Student: Which surface of the target does this nanobody cover? The target is a cupin type-2 domain-containing protein: MEQESANFQFENGIEWEDLGGGVRRQIMGYNDDIMMVKVRFETGGVGAPHTHPHSQVTYVASGIFKFTTDGETQIVRAGDGVYMKPGVLHGCECLEAGVVIDTFTPLRKDFL

The starting binder is: EVQLVESGGGLVQAGGSLRLSCVASGITISDDVMAWYRQPPGNERDWVATIHEEQALYADSVKGRFTVSRDNAKNTLYLQMNSLEPEDTATYYCWDNDGNIWGQGTLVTVSS

Folding the sequences together gives this model.
Amino acid sequence: MEQESANFQFENGIEWEDLGGGVRRQIMGYNDDIMMVKVRFETGGVGAPHTHPHSQVTYVASGIFKFTTDGETQIVRAGDGVYMKPGVLHGCECLEAGVVIDTFTPLRKDFL
Amino acid sequence: EVQLVESGGGLVQAGGSLRLSCVASGITISDDVMAWYRQPPGNERDWVATIHEEQALYADSVKGRFTVSRDNAKNTLYLQMNSLEPEDTATYYCWDNDGNIWGQGTLVTVSS
Repeated sequence: MEQESANFQFENGIEWEDLGGGVRRQIMGYNDDIMMVKVRFETGGVGAPHTHPHSQVTYVASGIFKFTTDGETQIVRAGDGVYMKPGVLHGCECLEAGVVIDTFTPLRKDFL
Repeated sequence: EVQLVESGGGLVQAGGSLRLSCVASGITISDDVMAWYRQPPGNERDWVATIHEEQALYADSVKGRFTVSRDNAKNTLYLQMNSLEPEDTATYYCWDNDGNIWGQGTLVTVSS
């Protein structure tokens, strides 16, 4: 009835969605209230600036990224987090190939 | 029906300038996040510039040379491209974030 993923998401069993420009995505679990995705960037890959109504937090699992959110730009590395408030303009550039984990509330229905 | 139509592309010598236009119909773009992307021959589509309200963001490769702007009275997005280089050769697309709508593209060829 509501949108919901399986309980477990195994990386090697999920195809990567190619977003172009050195950026790929895997959906790592969701229901109507929450979604987590893993995004892999090649060096020079760009998370193009955009907005969405969802609250977003991003964890840097590996690599080095230049993140811009709400007009502020910072360099973030493995272990760092970024918060994107609803409706905020945000984007990033990958300075050293890596992976970020994005979590949204509510779910990004547009990814499905 | 909602459309974005790009124009202003053409052949230009290195060091030259062009202004691209993206005319929107069926939507009002004045408050939307809008962007320009480009697709070099044989390559993936790359982000170029994004505008929202008074904020503009640029890919490093075009910063200082390109300016994104819009004219709300004409419901039109612009990309002023100066100091063009052969590496800027691509089909340029405009994109509306809020409607997730793409134009058909306009070809820019920069000769040496």

Tutor: It covers a patch of loops and strands, including target Ala48 through Thr51 and Leu89. Numbering runs sequentially along each chain, not by an antibody scheme. Every structure here is modeled, and every binding outcome is a prediction from that modeled interface, not a measurement.

Student: The starting binder is our first parent sequence. Should I expect Asn97 to Asp to boost binding?

Tutor: No, expect a decline. Binder Asn97, in CDR3, rests against target His50 and hydrogen-bonds to both the backbone and side chain of target Thr51. The variant has no reliable pose. Asp is similar in shape but adds a charge and cannot donate a hydrogen bond from its side chain, which may explain the loss.

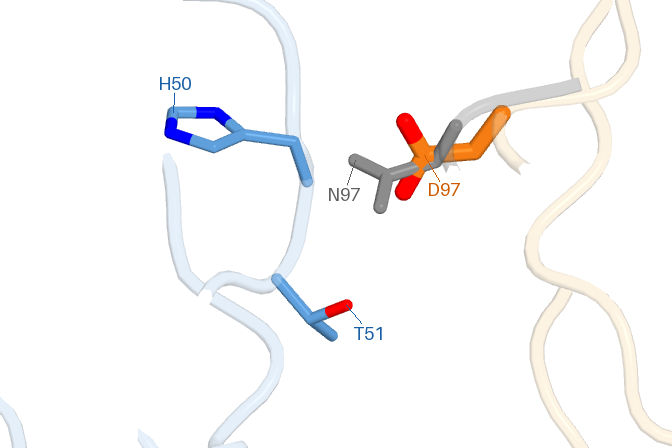
Binder Asn97 to Asp near target His50 and Thr51, with the old side chain gray, the new one orange and target residues blue. Only one of the repeated predictions is pictured each time, with dashes for its possible hydrogen bonds; only those that persist from model to model count as bonds in the text.

Student: Is Val33 to Phe with Leu57 to Val predicted to strengthen or weaken binding?

Tutor: Predicted to weaken it greatly. Binder Val33 in CDR1 touches target Thr51 and Leu89, while binder Leu57 in CDR2 touches target Pro49, Thr68 and Leu89. The variant cannot be placed with confidence. Phe may crowd and Val may leave a gap, but the effects are inseparable here.

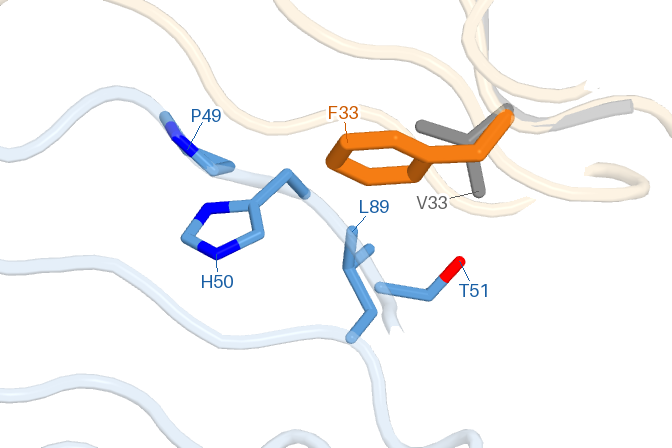
Binder Val33 to Phe, overlaid on the earlier pose, beside target Pro49, His50, Thr51 and Leu89.

Student: Can I order Gln55 to Tyr without worrying about losing binding?

Tutor: Yes, predicted binding holds steady. Binder Gln55 in CDR2 only grazes target Gly71 and Leu89, and Tyr makes no lasting contact, so little seems lost or gained. The parent sequence keeps Gln.

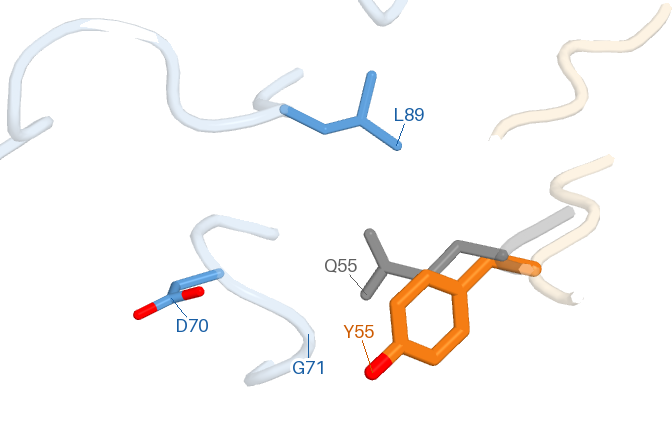
Binder Gln55 to Tyr near target Asp70, Gly71 and Leu89.

Student: Say whether Thr50 to Trp raises binding.

Tutor: It doesn't; predicted binding falls sharply. Binder Thr50 in CDR2 sits against target Pro49, and with Trp no dependable pose emerges. The large indole probably lacks room there.

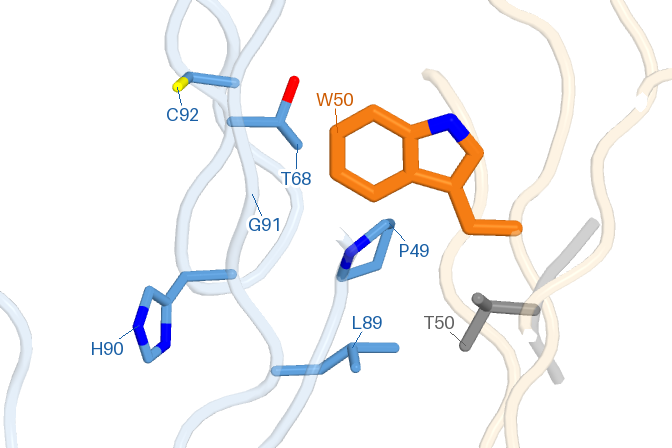
Binder Thr50 to Trp among target residues including Pro49, Thr68 and Leu89.

Student: Should I expect a boost from Thr50 to Met with Asp98 to Thr?

Tutor: No, expect a decline. Binder Thr50 contacts target Pro49, whereas binder Asp98 in CDR3 merely brushes target Thr51. The variant's placement is uncertain. Met may be too long, though this trial isolates neither swap.

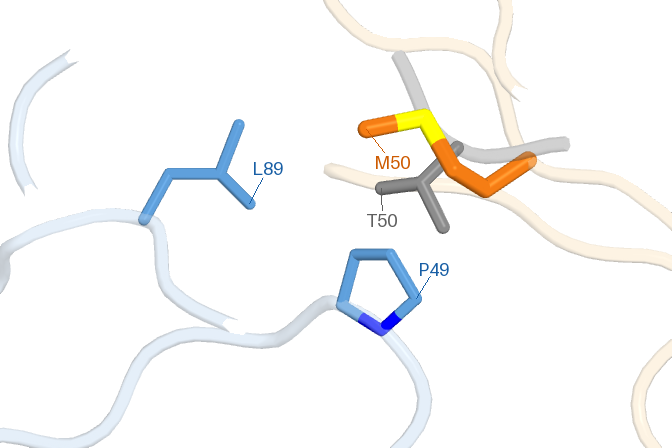
Binder Thr50 to Met beside target Pro49 and Leu89.

Student: Is Asn97 to Gln predicted to strengthen or weaken binding?

Tutor: Predicted to strengthen it, so Gln97 joins the parent sequence. It keeps the contact with target His50 and the hydrogen bonds to target Thr51. Elsewhere, binder His52 gains contact with target Leu89, and binder Trp95 loses contact with target His50. The same amide on a longer arm may let the binder settle more favorably.

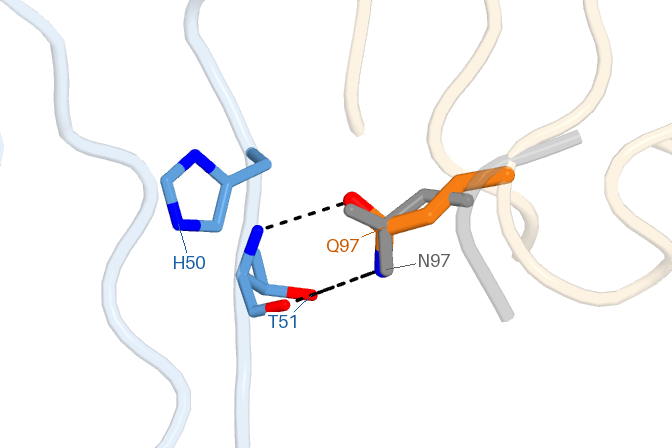
Binder Asn97 to Gln beside target His50 and Thr51.

Student: Can I order Gln97 to Thr with Gly99 to Lys without losing binding?

Tutor: No, expect a steep drop. Binder Gln97 hydrogen-bonds to target Thr51, while binder Gly99, also in CDR3, has no stable contact. The variant finds no convincing pose. Thr may be too short, or Lys may disturb the loop.

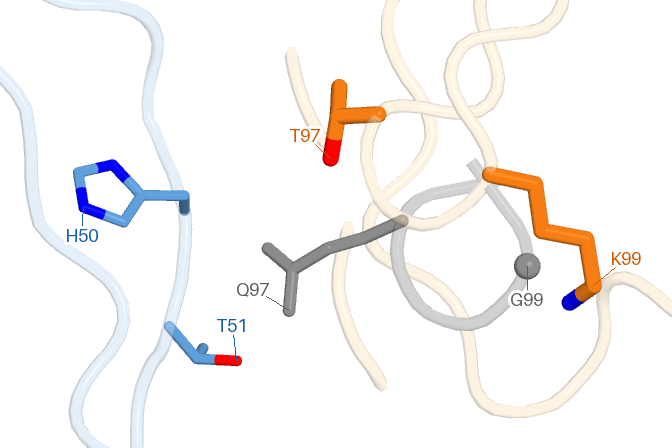
Binder Gln97 to Thr and Gly99 to Lys near target His50 and Thr51.

Student: Say whether Gln97 to Phe raises binding.

Tutor: It doesn't; it greatly lowers predicted binding and leaves the pose unresolved. A phenyl ring cannot reproduce the amide's hydrogen bonds to target Thr51, and any packing against target His50 apparently fails to compensate.

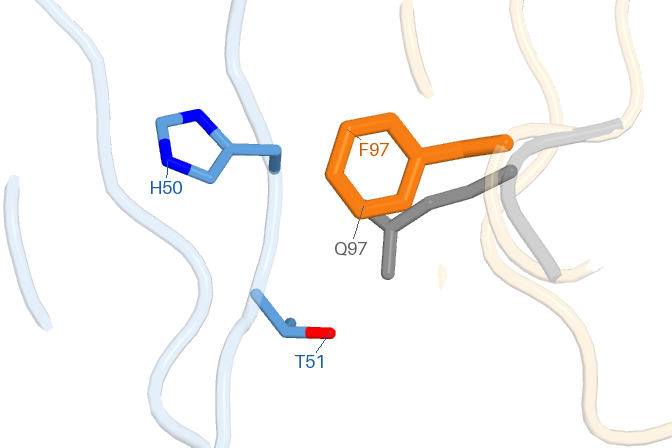
Binder Gln97 to Phe, overlaid on the earlier pose, beside target His50 and Thr51.

Student: Should I expect Thr50 to Met alone to boost binding?

Tutor: No, expect a large decline. Thr rests on target Pro49, while Met yields no trustworthy pose. This swap is enough to do harm in the current parent sequence, suggesting that even a flexible side chain can be too big here.

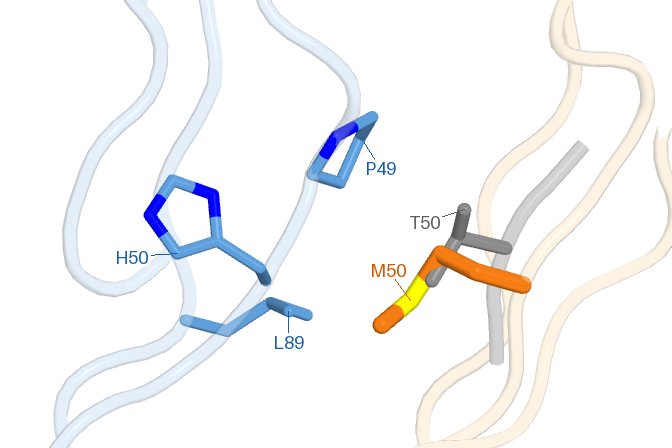
Binder Thr50 to Met near target Pro49, His50 and Leu89.

Student: Is Gln55 to His with Gln97 to Ile predicted to strengthen or weaken binding?

Tutor: Predicted to weaken it severely. In the parent sequence, binder Gln55 now leans on target Leu89, and binder Gln97 engages target His50 and Thr51. The variant's contacts are uncertain. Ile's lack of hydrogen-bonding groups is a plausible cause, though His may contribute.

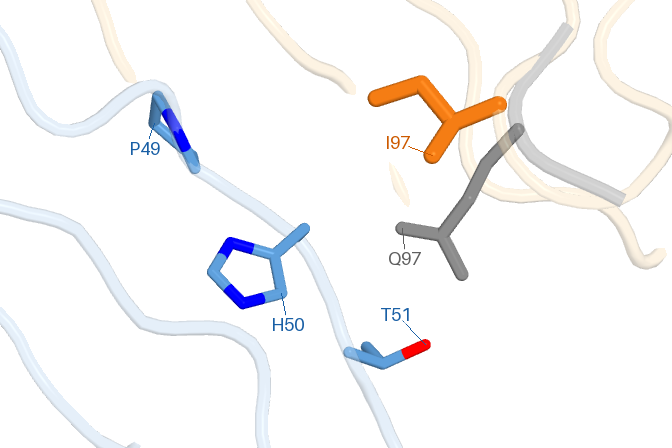
Binder Gln97 to Ile, overlaid on the earlier pose, near target Pro49, His50 and Thr51.

Student: Can I order Val33 to Met without risking binding?

Tutor: No, binding is predicted to drop heavily. Binder Val33 nestles against target Thr51, and the Met variant has no settled placement. The space probably suits a compact side chain, which also fits the trial containing Phe33.

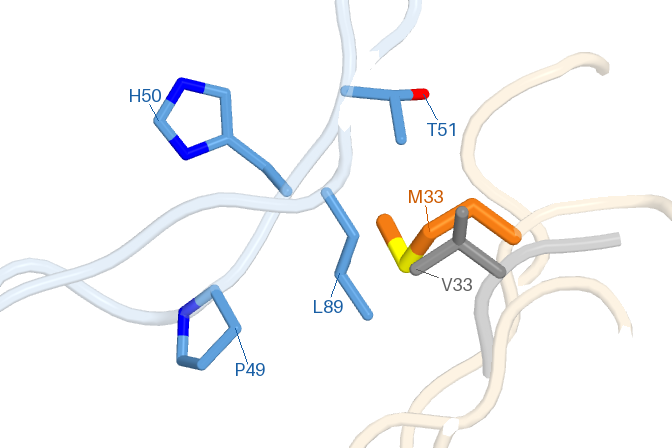
Binder Val33 to Met near target Pro49, His50, Thr51 and Leu89.

Student: Say whether Gln55 to Glu with Gln97 to Val raises binding.

Tutor: It doesn't; predicted binding is far lower, with no reliable pose. Glu brings charge to a position touching the target's nonpolar Leu89, and Val removes the amide that bonds to target Thr51. Either could be responsible.

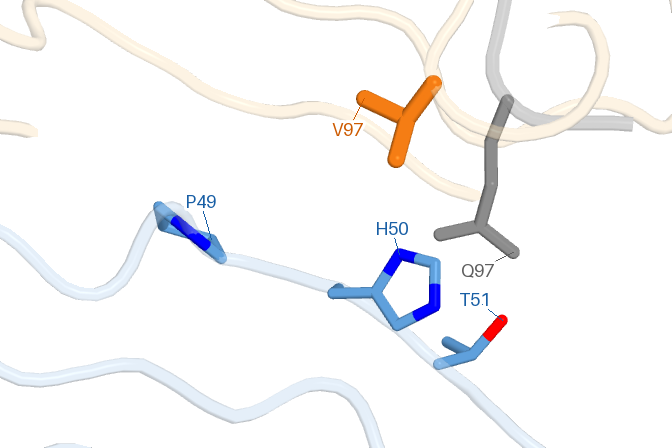
Binder Gln97 to Val beside target Pro49, His50 and Thr51.

Student: Should I expect Tyr58 to Asp with Ala59 to His to boost binding?

Tutor: Yes, a boost is predicted, and both CDR2 swaps enter the parent sequence. Binder Tyr58 has no lasting contact, while Asp58 grazes target Glu93. Binder Ala59 only brushes that glutamate, while His59 packs against it. A polar imidazole may suit the carboxylate, but neither swap is tested alone.

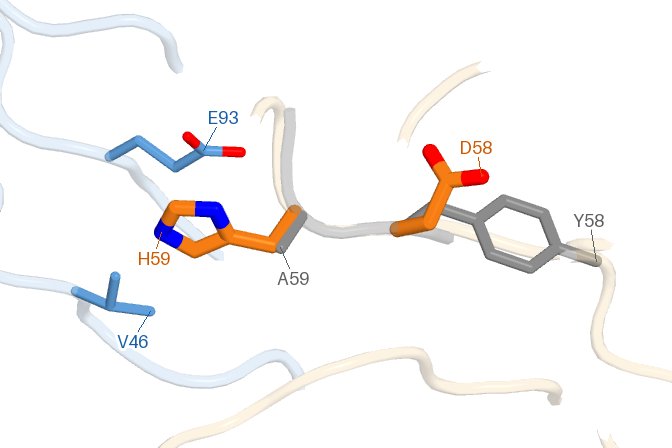
Binder Tyr58 to Asp and Ala59 to His near target Val46 and Glu93.

Student: Is Thr50 to Arg predicted to strengthen or weaken binding?

Tutor: Predicted to weaken it greatly. Binder Thr50 now touches both target Pro49 and Leu89, and the Arg variant cannot be confidently placed. A long, charged side chain seems ill suited to this snug, nonpolar spot.

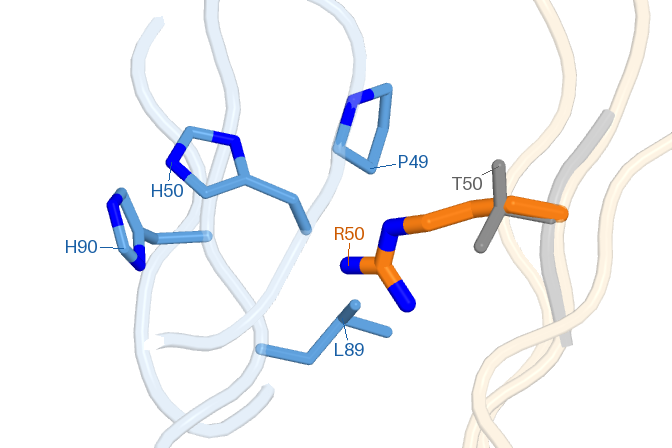
Binder Thr50 to Arg, overlaid on the earlier pose, near target Pro49, His50, Leu89 and His90.

Student: Can I order Leu57 to Gln with His59 to Lys without losing binding?

Tutor: No, expect binding to drop. Binder Gln57 keeps Leu's contacts with target Pro49, Thr68 and Leu89, but puts a polar group on a largely greasy surface. Binder Lys59 only skims target Val46 and Glu93, losing His's packing on the glutamate despite a complementary charge. Either change may account for the decline.

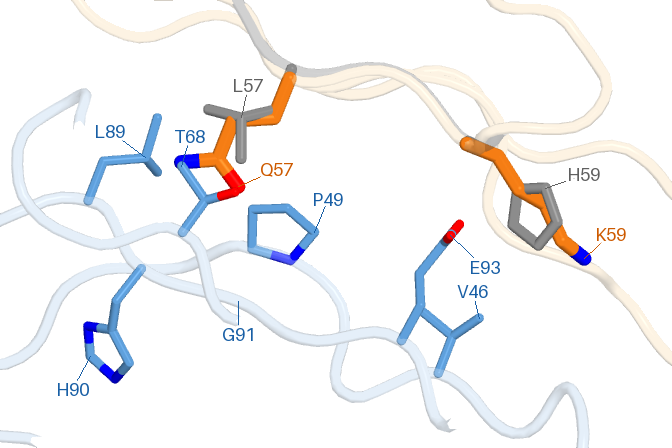
Binder Leu57 to Gln and His59 to Lys among target residues including Val46, Pro49, Thr68, Leu89 and Glu93.

Student: Say whether His52 to Phe raises binding.

Tutor: It does in the prediction, so Phe52 joins the parent sequence. Binder His52 in CDR2 touches target Leu89, and Phe reaches target Thr51 as well. Binder Gln55 regains its packing on target Leu89, while binder Asp60 loses a backbone hydrogen bond with target Glu93. The more hydrophobic ring probably matches the leucine and the threonine's methyl group better.

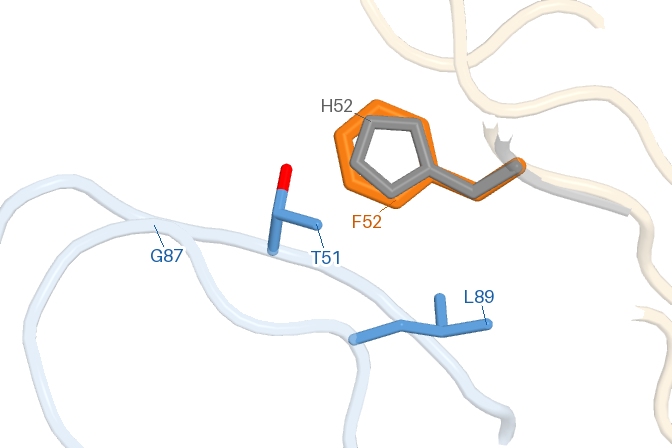
Binder His52 to Phe beside target Thr51, Gly87 and Leu89.

Student: Should I expect Thr50 to Tyr with Leu57 to Met to boost binding?

Tutor: No, expect a large decline. Binder Thr50 and Leu57 both contact target Pro49 and Leu89, with Leu57 also reaching target Thr68. The variant has no dependable pose. Crowding by Tyr would fit the other enlargements of binder Thr50, though Met's share is unknown.

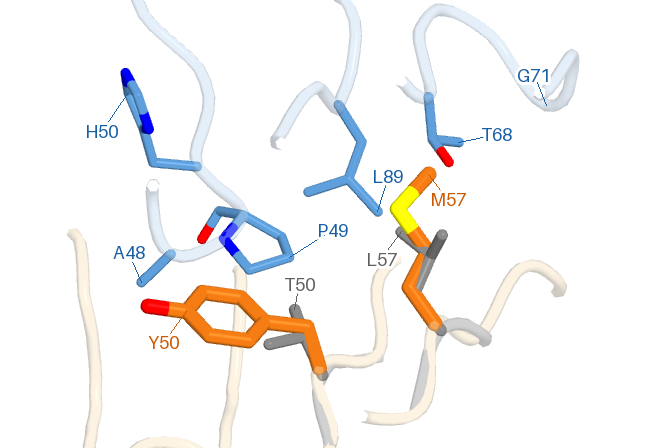
Binder Thr50 to Tyr and Leu57 to Met, overlaid on the earlier pose, among target residues including Pro49, Thr68 and Leu89.

Student: Which design comes out best overall?

Tutor: The one carrying His52 to Phe, Tyr58 to Asp, Ala59 to His and Asn97 to Gln, predicted to bind far better than the start. Its sequence is: EVQLVESGGGLVQAGGSLRLSCVASGITISDDVMAWYRQPPGNERDWVATIFEEQALDHDSVKGRFTVSRDNAKNTLYLQMNSLEPEDTATYYCWDQDGNIWGQGTLVTVSS

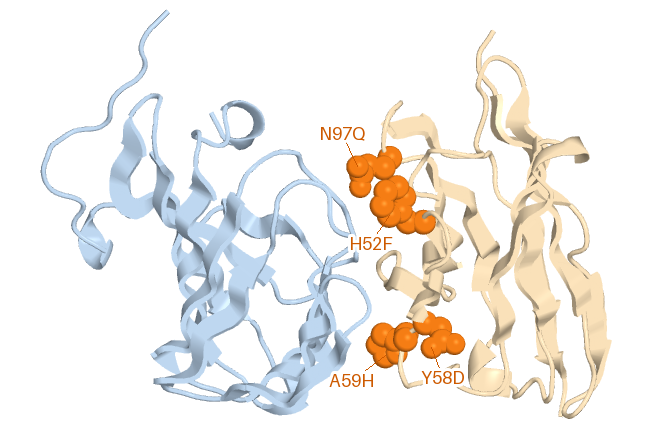
The whole final complex, with the target pale blue, the binder pale orange and side chains that differ from the start as orange spheres.

Student: So what does this target want from a binder?

Tutor: The predictions favor close, largely nonpolar packing around target Pro49, Thr51 and Leu89. On the binder, that means compact Val33, small Thr50, aromatic Phe52 and probably hydrophobic Leu57. They also favor an amide at binder position 97, Gln over Asn, to hydrogen-bond with target Thr51. Binder Asp58 and His59 help as a pair, although neither is a main contact in the final model.

That confidently modeled interface also has binder Trp47 against target Val46, Ala48 and Pro49, and binder Asp60 in a salt bridge with target Lys66. Binder Glu44 and Gln55 hydrogen-bond to the backbones of target Gly21 and Gly71, respectively. Of these binder residues only Gln55 is varied, with no clear preference.

The predictions argue against enlarging binder positions 33 and 50, and against trading the amide at binder position 97 for an acidic or hydrophobic side chain.